A lysine juts from a helix on the surface of an EthD domain-containing protein from Dothideomycetes, offering both a positive charge and a long hydrocarbon stem. Other lysines, a leucine and several loops lie nearby. This is the site for our binder, an antibody Fv. Every structure here, and every effect of a sequence change, is inferred by computation rather than measured.

The target: MPVIYTVLYPKGSVFDADYYANKHMPMALDLLPESLLGYKVYSFPDDAPFAIQCDTEFVSDEAFAGWKDGEVGKKLLEDLKKFSTEAPVIMRRTQLASST

The starting antibody: VH: EVKLHQSGAELVNPGASVKISCKAPGYNFDFVYMEWVKQRPGHGLEWIGEILPFNGDANYNEKFKDKATFTADTSSNTAYMQLSSLTSDDSAVYYCAKNWLLYWGQGTTVTVSS VL: DIELTQSPSSMYASLGERVTITCKASQDIGKFLNWFQQKPGKSPKTLIYHASTLIDGVPSRFSGSGSGQDYSLIISSLEFEDMGIYYCLQFGDTPYTFGGGTKLELK

Co-folded model of the target and the binder:
Amino acid sequence: MPVIYTVLYPKGSVFDADYYANKHMPMALDLLPESLLGYKVYSFPDDAPFAIQCDTEFVSDEAFAGWKDGEVGKKLLEDLKKFSTEAPVIMRRTQLASST
Amino acid sequence: EVKLHQSGAELVNPGASVKISCKAPGYNFDFVYMEWVKQRPGHGLEWIGEILPFNGDANYNEKFKDKATFTADTSSNTAYMQLSSLTSDDSAVYYCAKNWLLYWGQGTTVTVSS
Amino acid sequence: DIELTQSPSSMYASLGERVTITCKASQDIGKFLNWFQQKPGKSPKTLIYHASTLIDGVPSRFSGSGSGQDYSLIISSLEFEDMGIYYCLQFGDTPYTFGGGTKLELK
Repeated sequence: MPVIYTVLYPKGSVFDADYYANKHMPMALDLLPESLLGYKVYSFPDDAPFAIQCDTEFVSDEAFAGWKDGEVGKKLLEDLKKFSTEAPVIMRRTQLASST
Repeated sequence: EVKLHQSGAELVNPGASVKISCKAPGYNFDFVYMEWVKQRPGHGLEWIGEILPFNGDANYNEKFKDKATFTADTSSNTAYMQLSSLTSDDSAVYYCAKNWLLYWGQGTTVTVSS
Repeated sequence: DIELTQSPSSMYASLGERVTITCKASQDIGKFLNWFQQKPGKSPKTLIYHASTLIDGVPSRFSGSGSGQDYSLIISSLEFEDMGIYYCLQFGDTPYTFGGGTKLELK
């Protein structure tokens, strides 16, 4: 059953949202075709404590853990240099309720 | 703003080991490298290496591969560098830094007695 | 290893003067270059990230530019608090390396 990992980037000196949305996340999808099912990128107002939220859907918790230990994960981590001064917070998300 | 806090100064005997700690804010410790840097008085700066706290993956400068060992404890948001077989050449100020040398600790002075 | 050559190694400048410090890399480093300031007895303070990004809290008189192998730090109008040693560093390829520093002194 697919799982969601929410990625939050704290507001810092810079976050290049255009690069993240148009270069970084498309690259992640291309490099993880069997593990990353999709993603959604959200921005926040300038006065928010976070610049970006990305919800990533993985086939499993094991698929998520596996990408960070391999060469693909290293490449994606190194790409952070290009768009963010801040390290992300990554959290596994469990839906507790929904009205729909 | 990231604030890195290092352990205090060390005075050690030749041949001994020392372990330096570096504590970071809790919410963004795990998923970006912690870097380690040596600065000798009058000799500039040298990158020792880095560790990714999430999984313990480390990259060492070849010059320091037999000198330094990195560990990290995500439960305490603390990274460590152990220096072994100390000589007078190891007397220096050691910095931790995070996010590819963007945020720096205050430094830890190590003095190896002669 | 990638060598970074800073110029000048030291300089004197007057208050209000425009100061330029250069850093030349031995190969293309893709703008993965930071500038930091270090005052005597203090830890490094990053001024510029990724060649040109001004860090929050750093005065707007500081700016960075460059690409490929050639990078510059500019102080548009020198202030007394700007005295210290300035370093470039590259994080494009391991081992990460540092420039030799530029000591900036009041004339």

Numbering runs sequentially along each chain, without an antibody numbering scheme. Each variant is built on the baseline, the best design so far, and compared with it.

We begin with heavy-chain Y27L and light-chain D56L. Tyr27, in CDR-H1, rests on the target's Pro10 and Val89, while Asp56, in CDR-L2, touches target Ser13 and hydrogen-bonds to it through the backbone. The predicted call is enhanced binding, so this becomes the baseline. Leu27 keeps Val89, Leu56 keeps the bond and adds target Gly12, and heavy-chain Asn28 gains a hydrogen bond to the target's Ala87 backbone. Leucine may suit these uncharged patches, though neither substitution can claim the gain alone.

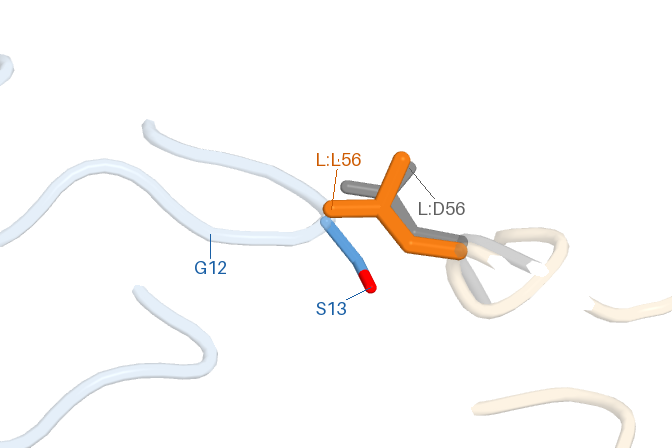
Light-chain D56L beside target Gly12 and Ser13, with the old side chain gray, the new one orange and target residues blue. These views use one predicted model apiece and draw its polar contacts as dashes; the text follows the consensus of the predictions, so the two can differ.

Next come heavy-chain F31W and Y33T with light-chain Y96D. Phe31 lies against the target's Ile90, Tyr33 meets its Leu77, and Tyr96 grazes its Glu78 and Lys81. This variant is predicted to show weaker binding than the baseline. Trp31 spreads to target Phe64, Lys68 and Pro88, but Thr33 and Asp96 make no lasting contact. Giving up the tyrosines may cost more than tryptophan adds.

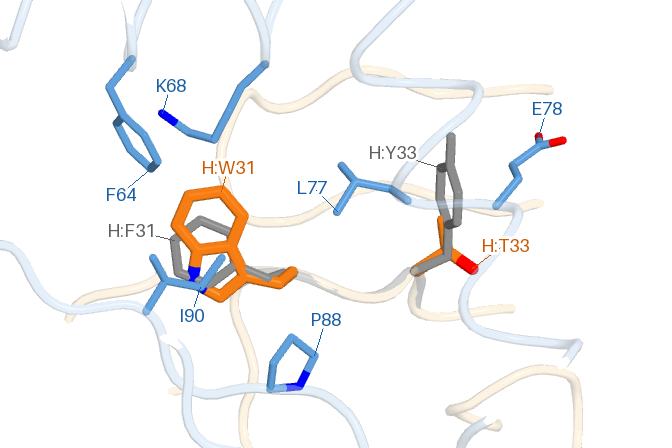
Heavy-chain F31W and Y33T with target Phe64, Lys68, Leu77 and Ile90.

Heavy-chain N28T and V32D replace residues that touch the target's Ala87, in Asn28's case with a hydrogen bond too. With both applied, predicted binding strengthens, and the pair is carried forward. Thr28 trades that bond for contact across target Pro10, Ala87 and Pro88, Asp32 only skims Ala87, and heavy-chain Asn59 gains a hydrogen bond to target Lys74. Threonine's methyl group plausibly suits the proline-rich surface.

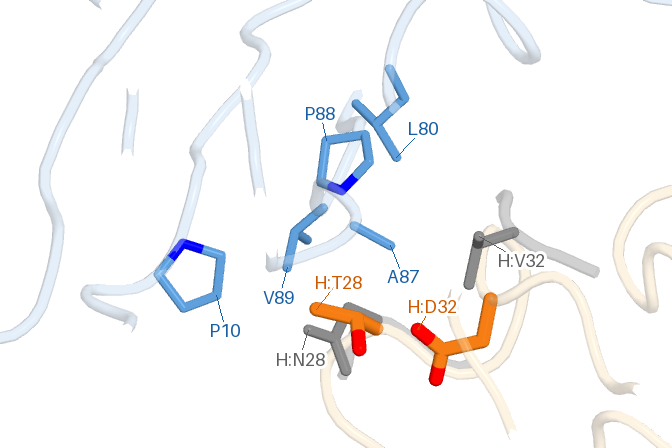
Heavy-chain N28T and V32D with target Pro10, Ala87 and Pro88.

Heavy-chain L27F and F31S move an aromatic ring along CDR-H1. Leu27 touches the target's Val89, and Phe31 now spans its Leu77, Pro88 and Ile90. Against the baseline, the variant is predicted to bind far more weakly. Phe27 adds target Pro10 and Phe50, while Ser31 keeps only Pro88, hydrogen-bonding to its backbone. That bond is probably a poor exchange for covering hydrophobic side chains.

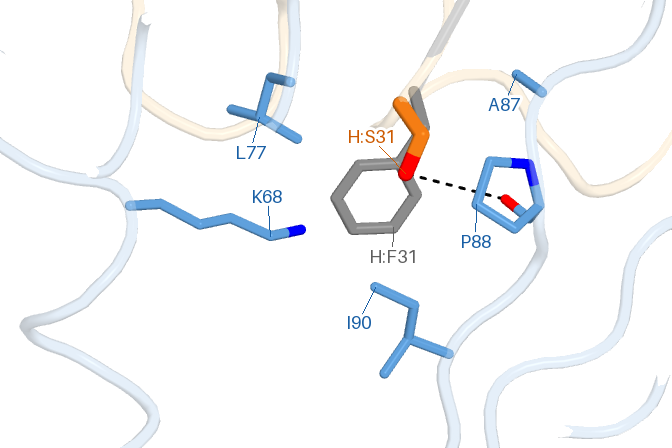
Heavy-chain F31S with target Leu77, Pro88 and Ile90.

Heavy-chain F31L and N99D arrive with light-chain G92P. Phe31 covers that same patch, Asn99 in CDR-H3 hydrogen-bonds to the target's Thr85 backbone, and Gly92 brushes target Lys81. Carrying these, the binder is expected to attach much less firmly. No reliable arrangement of the complex emerges, so contacts cannot explain the drop. A smaller hydrophobe, a new charge or a stiffened loop could each contribute.

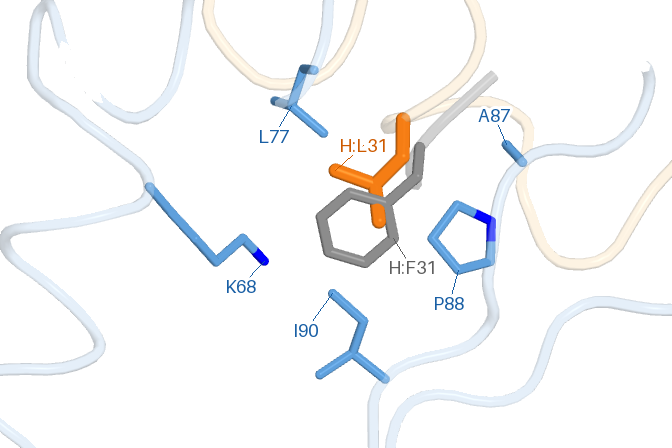
Heavy-chain F31L with target Leu77, Pro88 and Ile90.

Heavy-chain T28N restores the original residue where threonine meets the target's Pro10, Ala87 and Pro88. Light-chain F32E replaces a ring lying along target Lys81 and Lys82. Were the binder to take on both, the predicted result would be a large loss of binding. Asn28 regains its hydrogen bond and Glu32 forms a salt bridge with Lys81, but Asn28 misses the prolines and heavy-chain Tyr33 leaves target Leu77. The polar gains apparently fail to repay the lost nonpolar contact.

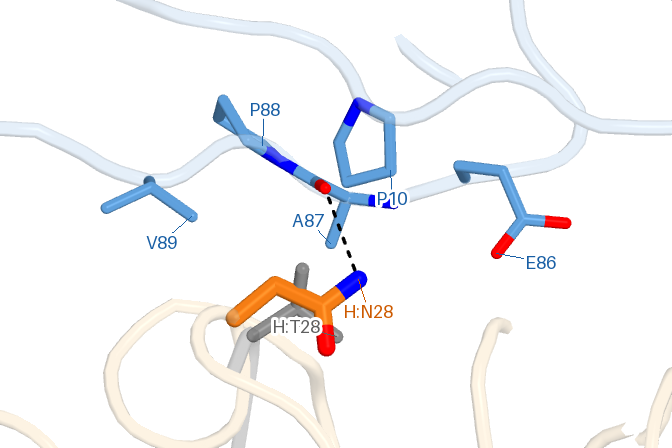
Heavy-chain T28N with target Pro10, Ala87 and Pro88.

Light-chain F32L, L56D and G92D alter residues that respectively lean on the target's Lys81 and Lys82, hold its Ser13 and graze its Lys81. The prediction is essentially unchanged binding, and the baseline stays. Leu32 still meets both lysines, Asp56 drifts from the target, and Asp92 makes a backbone hydrogen bond with Lys81, one of several new contacts around that helix. Gains may offset losses, and position 32 seems not to need a ring.

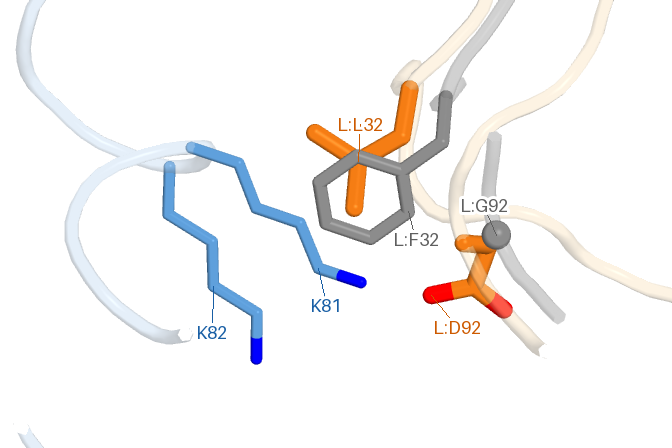
Light-chain F32L and G92D with target Lys81 and Lys82.

Heavy-chain F54D and D57Q, in CDR-H2, are joined by light-chain H50E. Phe54 leans on the target's Lys68, Asp57 forms a salt bridge with its Lys74, and His50 only skirts its Lys81. This variant is expected to show far weaker binding than the baseline. Asp54 pairs with Lys68, but target Lys74 loses both its salt bridge and its bond to heavy-chain Asn59, and Glu50 stays marginal. Stripping water from the new acids may cost more than they return.

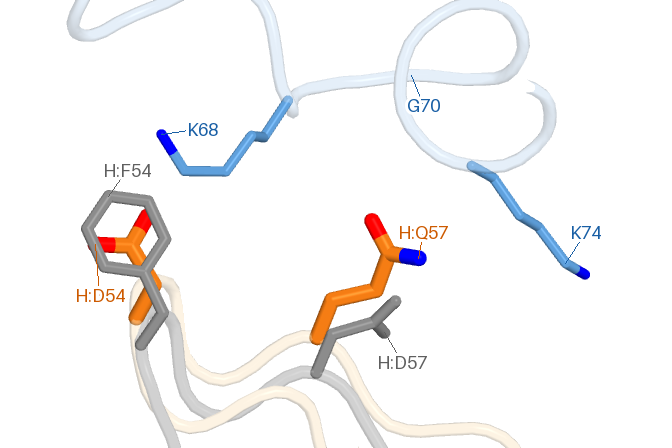
Heavy-chain F54D and D57Q with target Lys68, Gly70 and Lys74.

Heavy-chain F31W, at the target's Leu77, Pro88 and Ile90, is now combined with light-chain L56D and F91H. Leu56 and Phe91 touch target Ser13 and Lys81 respectively, each with a backbone hydrogen bond. With these applied, modelled binding weakens. The light-chain contacts survive and Trp31 adds target Phe64 and Lys68, yet heavy-chain Tyr33 loses Leu77. The bigger ring may disturb its neighbor, although the other substitutions could share the blame.

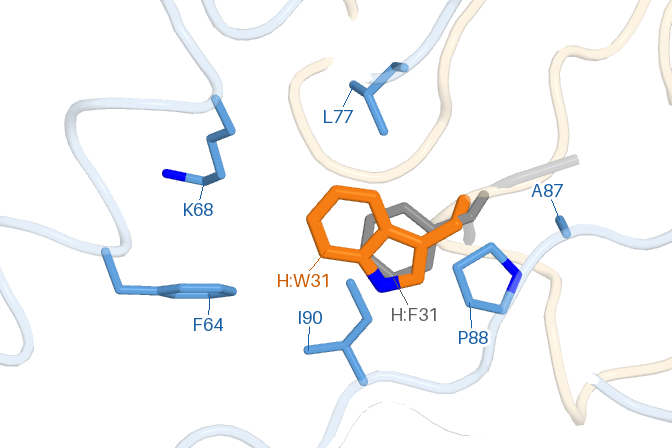
Heavy-chain F31W with target Phe64, Lys68, Leu77, Pro88 and Ile90.

Heavy-chain F54Q and D57Q put glutamines in place of the ring at the target's Lys68 and the acid paired with its Lys74. Variant and baseline are predicted to bind about the same. Gln54 still lies against Lys68, while Gln57 only grazes target Asp69 and Lys74. The salt bridge looks dispensable, which points to heavy-chain F54D or light-chain H50E as the likelier trouble earlier.

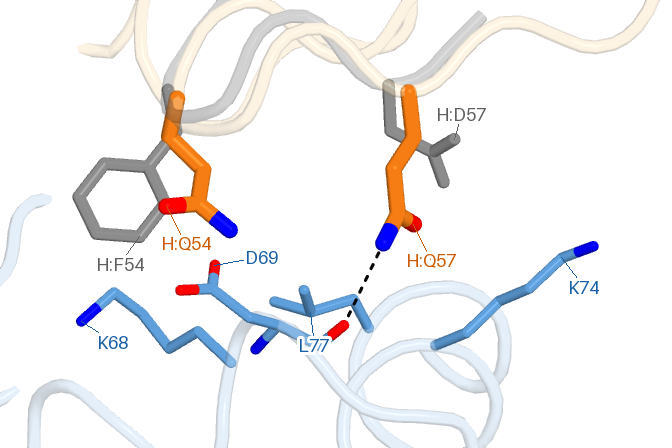
Heavy-chain F54Q and D57Q with target Lys68, Asp69 and Lys74.

Heavy-chain L27F and F54M change the residues touching the target's Val89 and Lys68. Carrying them, the binder is expected to attach about as firmly as before. Phe27 adds target Pro10 and Phe50 without evident benefit, and Met54 keeps Lys68, suggesting that a long uncharged side chain suffices there. Since L27F is tolerated here, F31S is the main suspect in their earlier pairing.

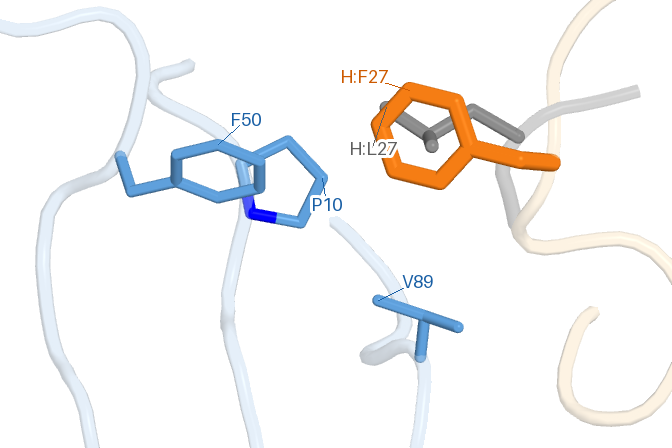
Heavy-chain L27F with target Pro10, Phe50 and Val89.

Heavy-chain L27F, beside the target's Val89, is also tried with light-chain Y49V, which shrinks a framework residue resting on target Thr85. Were the binder to take on this pair, predicted binding would hardly change. Phe27 again reaches target Pro10 and Phe50, and Val49 retains only glancing contact. Heavy-chain Tyr33 gains hydrogen bonds to the backbone of target Leu77 and Glu78, perhaps balancing contacts lost along that helix.

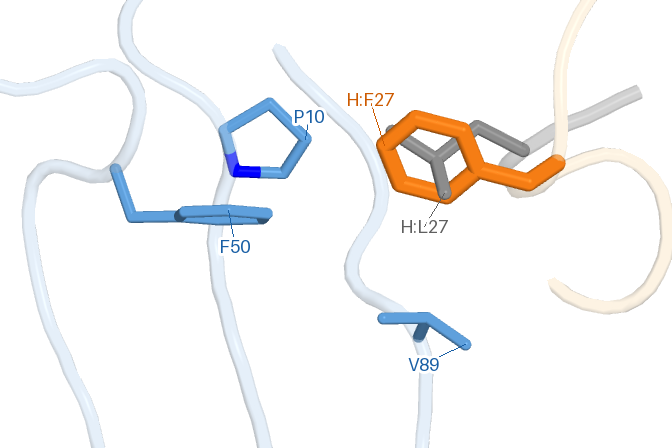
Heavy-chain L27F near target Pro10, Phe50 and Val89.

Heavy-chain L27Y returns tyrosine to the spot by the target's Val89, and light-chain I55E charges a residue that just brushes target Ser13. The predicted call is sharply reduced binding. Tyr27 keeps Val89, but Glu55 makes no stable contact and neighboring Leu56 loses its bond to Ser13. Heavy-chain Phe31 and Tyr33 also slip from target Pro88 and Leu77 respectively. The acid may unsettle CDR-L2, though the tyrosine could contribute too.

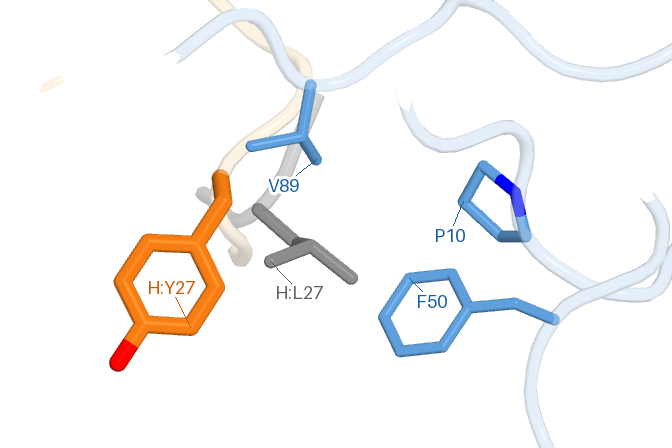
Heavy-chain L27Y with target Pro10, Phe50 and Val89.

Heavy-chain L27Q and F31V come with light-chain T53N. Leu27 meets the target's Val89, Phe31 its Leu77, Pro88 and Ile90, and Thr53 its Val14. This variant is predicted to show much weaker binding than the baseline. Asn53 keeps Val14, but Gln27 scarcely reaches Val89 and Val31 holds only Leu77. Thinner hydrophobic cover from CDR-H1 is the likely reason.

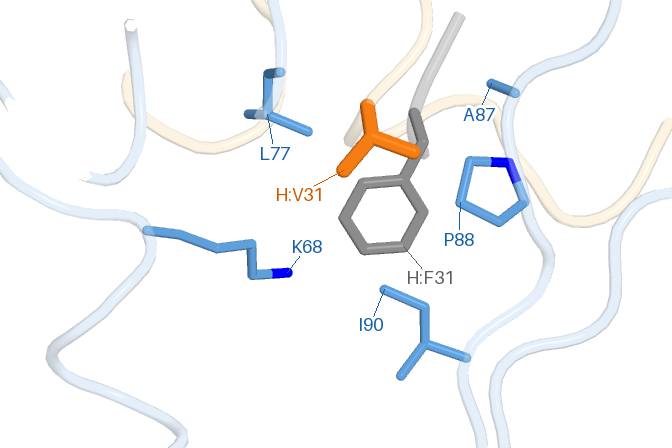
Heavy-chain F31V with target Leu77, Pro88 and Ile90.

Heavy-chain W100V and light-chain F32V and T53W redistribute bulk. Trp100, in CDR-H3, touches the target's Glu78, Leu80 and Lys81, Phe32 its Lys81 and Lys82, and Thr53 its Val14. With all of them applied, predicted binding strengthens, making this the new baseline. Trp53 stretches across target Val14, Asp16, Phe83 and Thr85, while Val100 keeps Lys81 and Val32 skims Lys82. Light-chain Phe91 loses its hydrogen bond to Lys81, but heavy-chain Tyr33 now touches that lysine and heavy-chain Glu50 forms a salt bridge with it. Wider cover from Trp53 and extra room around the lysine may both help.

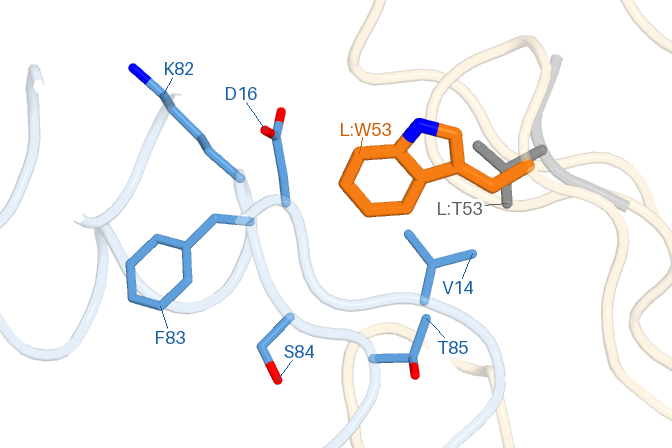
Light-chain T53W with target Val14, Asp16, Phe83 and Thr85.

Heavy-chain Y33G removes the side chain now spanning the target's Leu77, Glu78 and Lys81, and light-chain L56Y enlarges the residue at target Ser13. Against the baseline, the variant is predicted to bind far more weakly. Tyr56 keeps only the backbone hydrogen bond, Gly33 has no lasting contact, and heavy-chain Leu27, Thr28 and Phe31 all lose some hold. Tyr33 may well brace the whole loop.

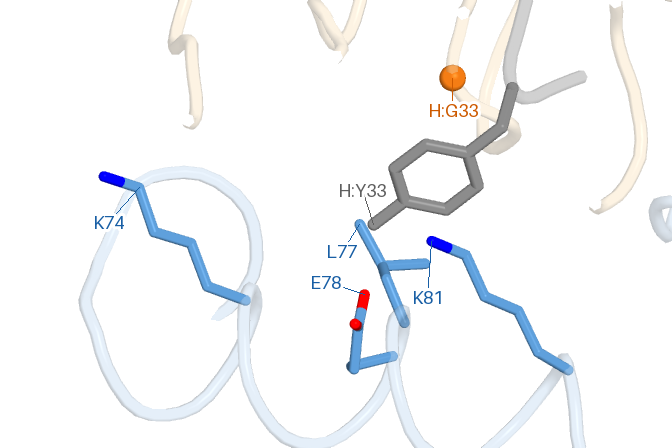
Heavy-chain Y33G with target Leu77, Glu78 and Lys81.

Heavy-chain L52F and L102S replace leucines resting on the target's Leu77 and Thr85 respectively. Carrying both, the binder is expected to attach much less firmly. Phe52 keeps Leu77, but heavy-chain Phe31 and Phe54 lose it. Ser102 hardly reaches Thr85, and light-chain Leu56 loses its bond to target Ser13. Crowding at one position, a gap at the other, or both could be responsible.

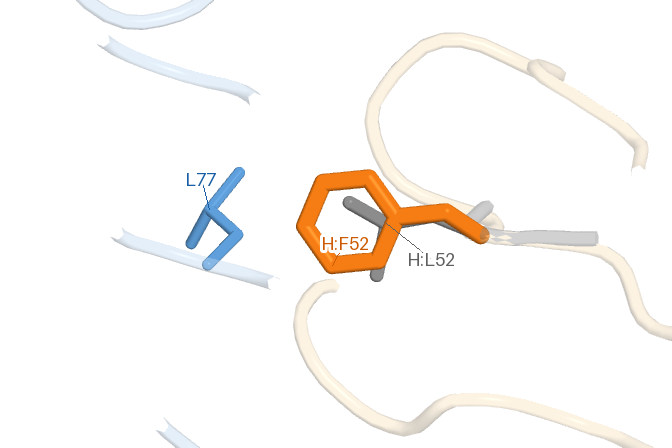
Heavy-chain L52F with target Leu77.

Heavy-chain F31W and F54L change rings that share the target's Leu77, with Phe31 also on its Pro88 and Ile90 and Phe54 on its Lys68. Were the binder to take these on, the predicted result would be weaker binding. Trp31 keeps the same partners, but Leu54 holds only Lys68, and heavy-chain Tyr33 and Leu52 leave Leu77 too. As before, tryptophan here coincides with disrupted contact around that leucine.

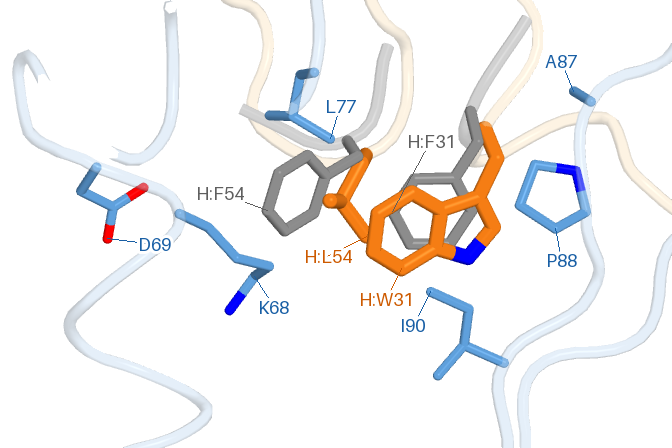
Heavy-chain F31W and F54L with target Lys68, Leu77, Pro88 and Ile90.

The best design therefore carries heavy-chain Y27L, N28T, V32D and W100V, plus light-chain F32V, T53W and D56L. It is predicted to bind far better than the start, with a confidently modelled interface.

Its sequence: VH: EVKLHQSGAELVNPGASVKISCKAPGLTFDFDYMEWVKQRPGHGLEWIGEILPFNGDANYNEKFKDKATFTADTSSNTAYMQLSSLTSDDSAVYYCAKNVLLYWGQGTTVTVSS VL: DIELTQSPSSMYASLGERVTITCKASQDIGKVLNWFQQKPGKSPKTLIYHASWLILGVPSRFSGSGSGQDYSLIISSLEFEDMGIYYCLQFGDTPYTFGGGTKLELK

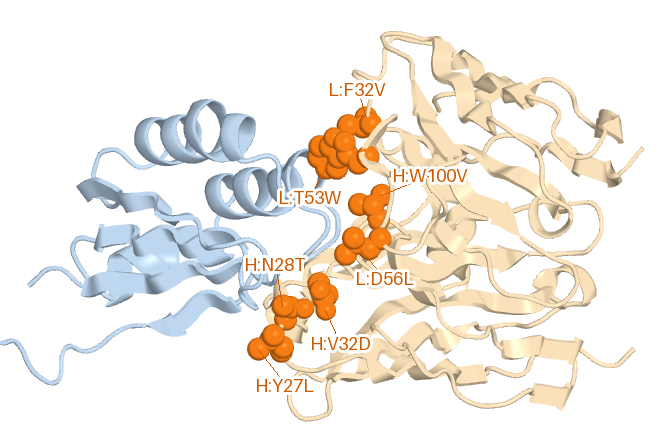
The final complex, with the target pale blue, the binder pale orange and side chains that differ from the start as orange spheres.

So what does this target want? The predictions favor close-fitting hydrophobic cover of its Leu77, Pro88 and Ile90, supplied by heavy-chain Phe31, Tyr33 and Leu52. Every variant changing one of these fares worse, though always with other substitutions present. At the target's Pro10 and Val89, they favor heavy-chain Thr28 and a leucine or phenylalanine at 27.

Around target Lys81, the favored arrangement has small side chains at heavy-chain 100 and light-chain 32, with heavy-chain Glu50 supplying the countercharge. Light-chain Trp53 gives broad cover from the target's Val14 to its Thr85, and light-chain Leu56 meets its Ser13. Heavy-chain Asn99, Leu102 and Tyr103 hold target Thr85 and Glu86 through hydrogen bonds and nonpolar contact. Heavy-chain 54 and 57 look more forgiving, accepting glutamine together.

The predictions argue against resizing the side chains at the hydrophobic center, placing an acid at light-chain 55, or trading a ring for an acid simply because a lysine is near. Extra contacts and salt bridges do not reliably improve modelled binding, especially when the fit around target Leu77 suffers.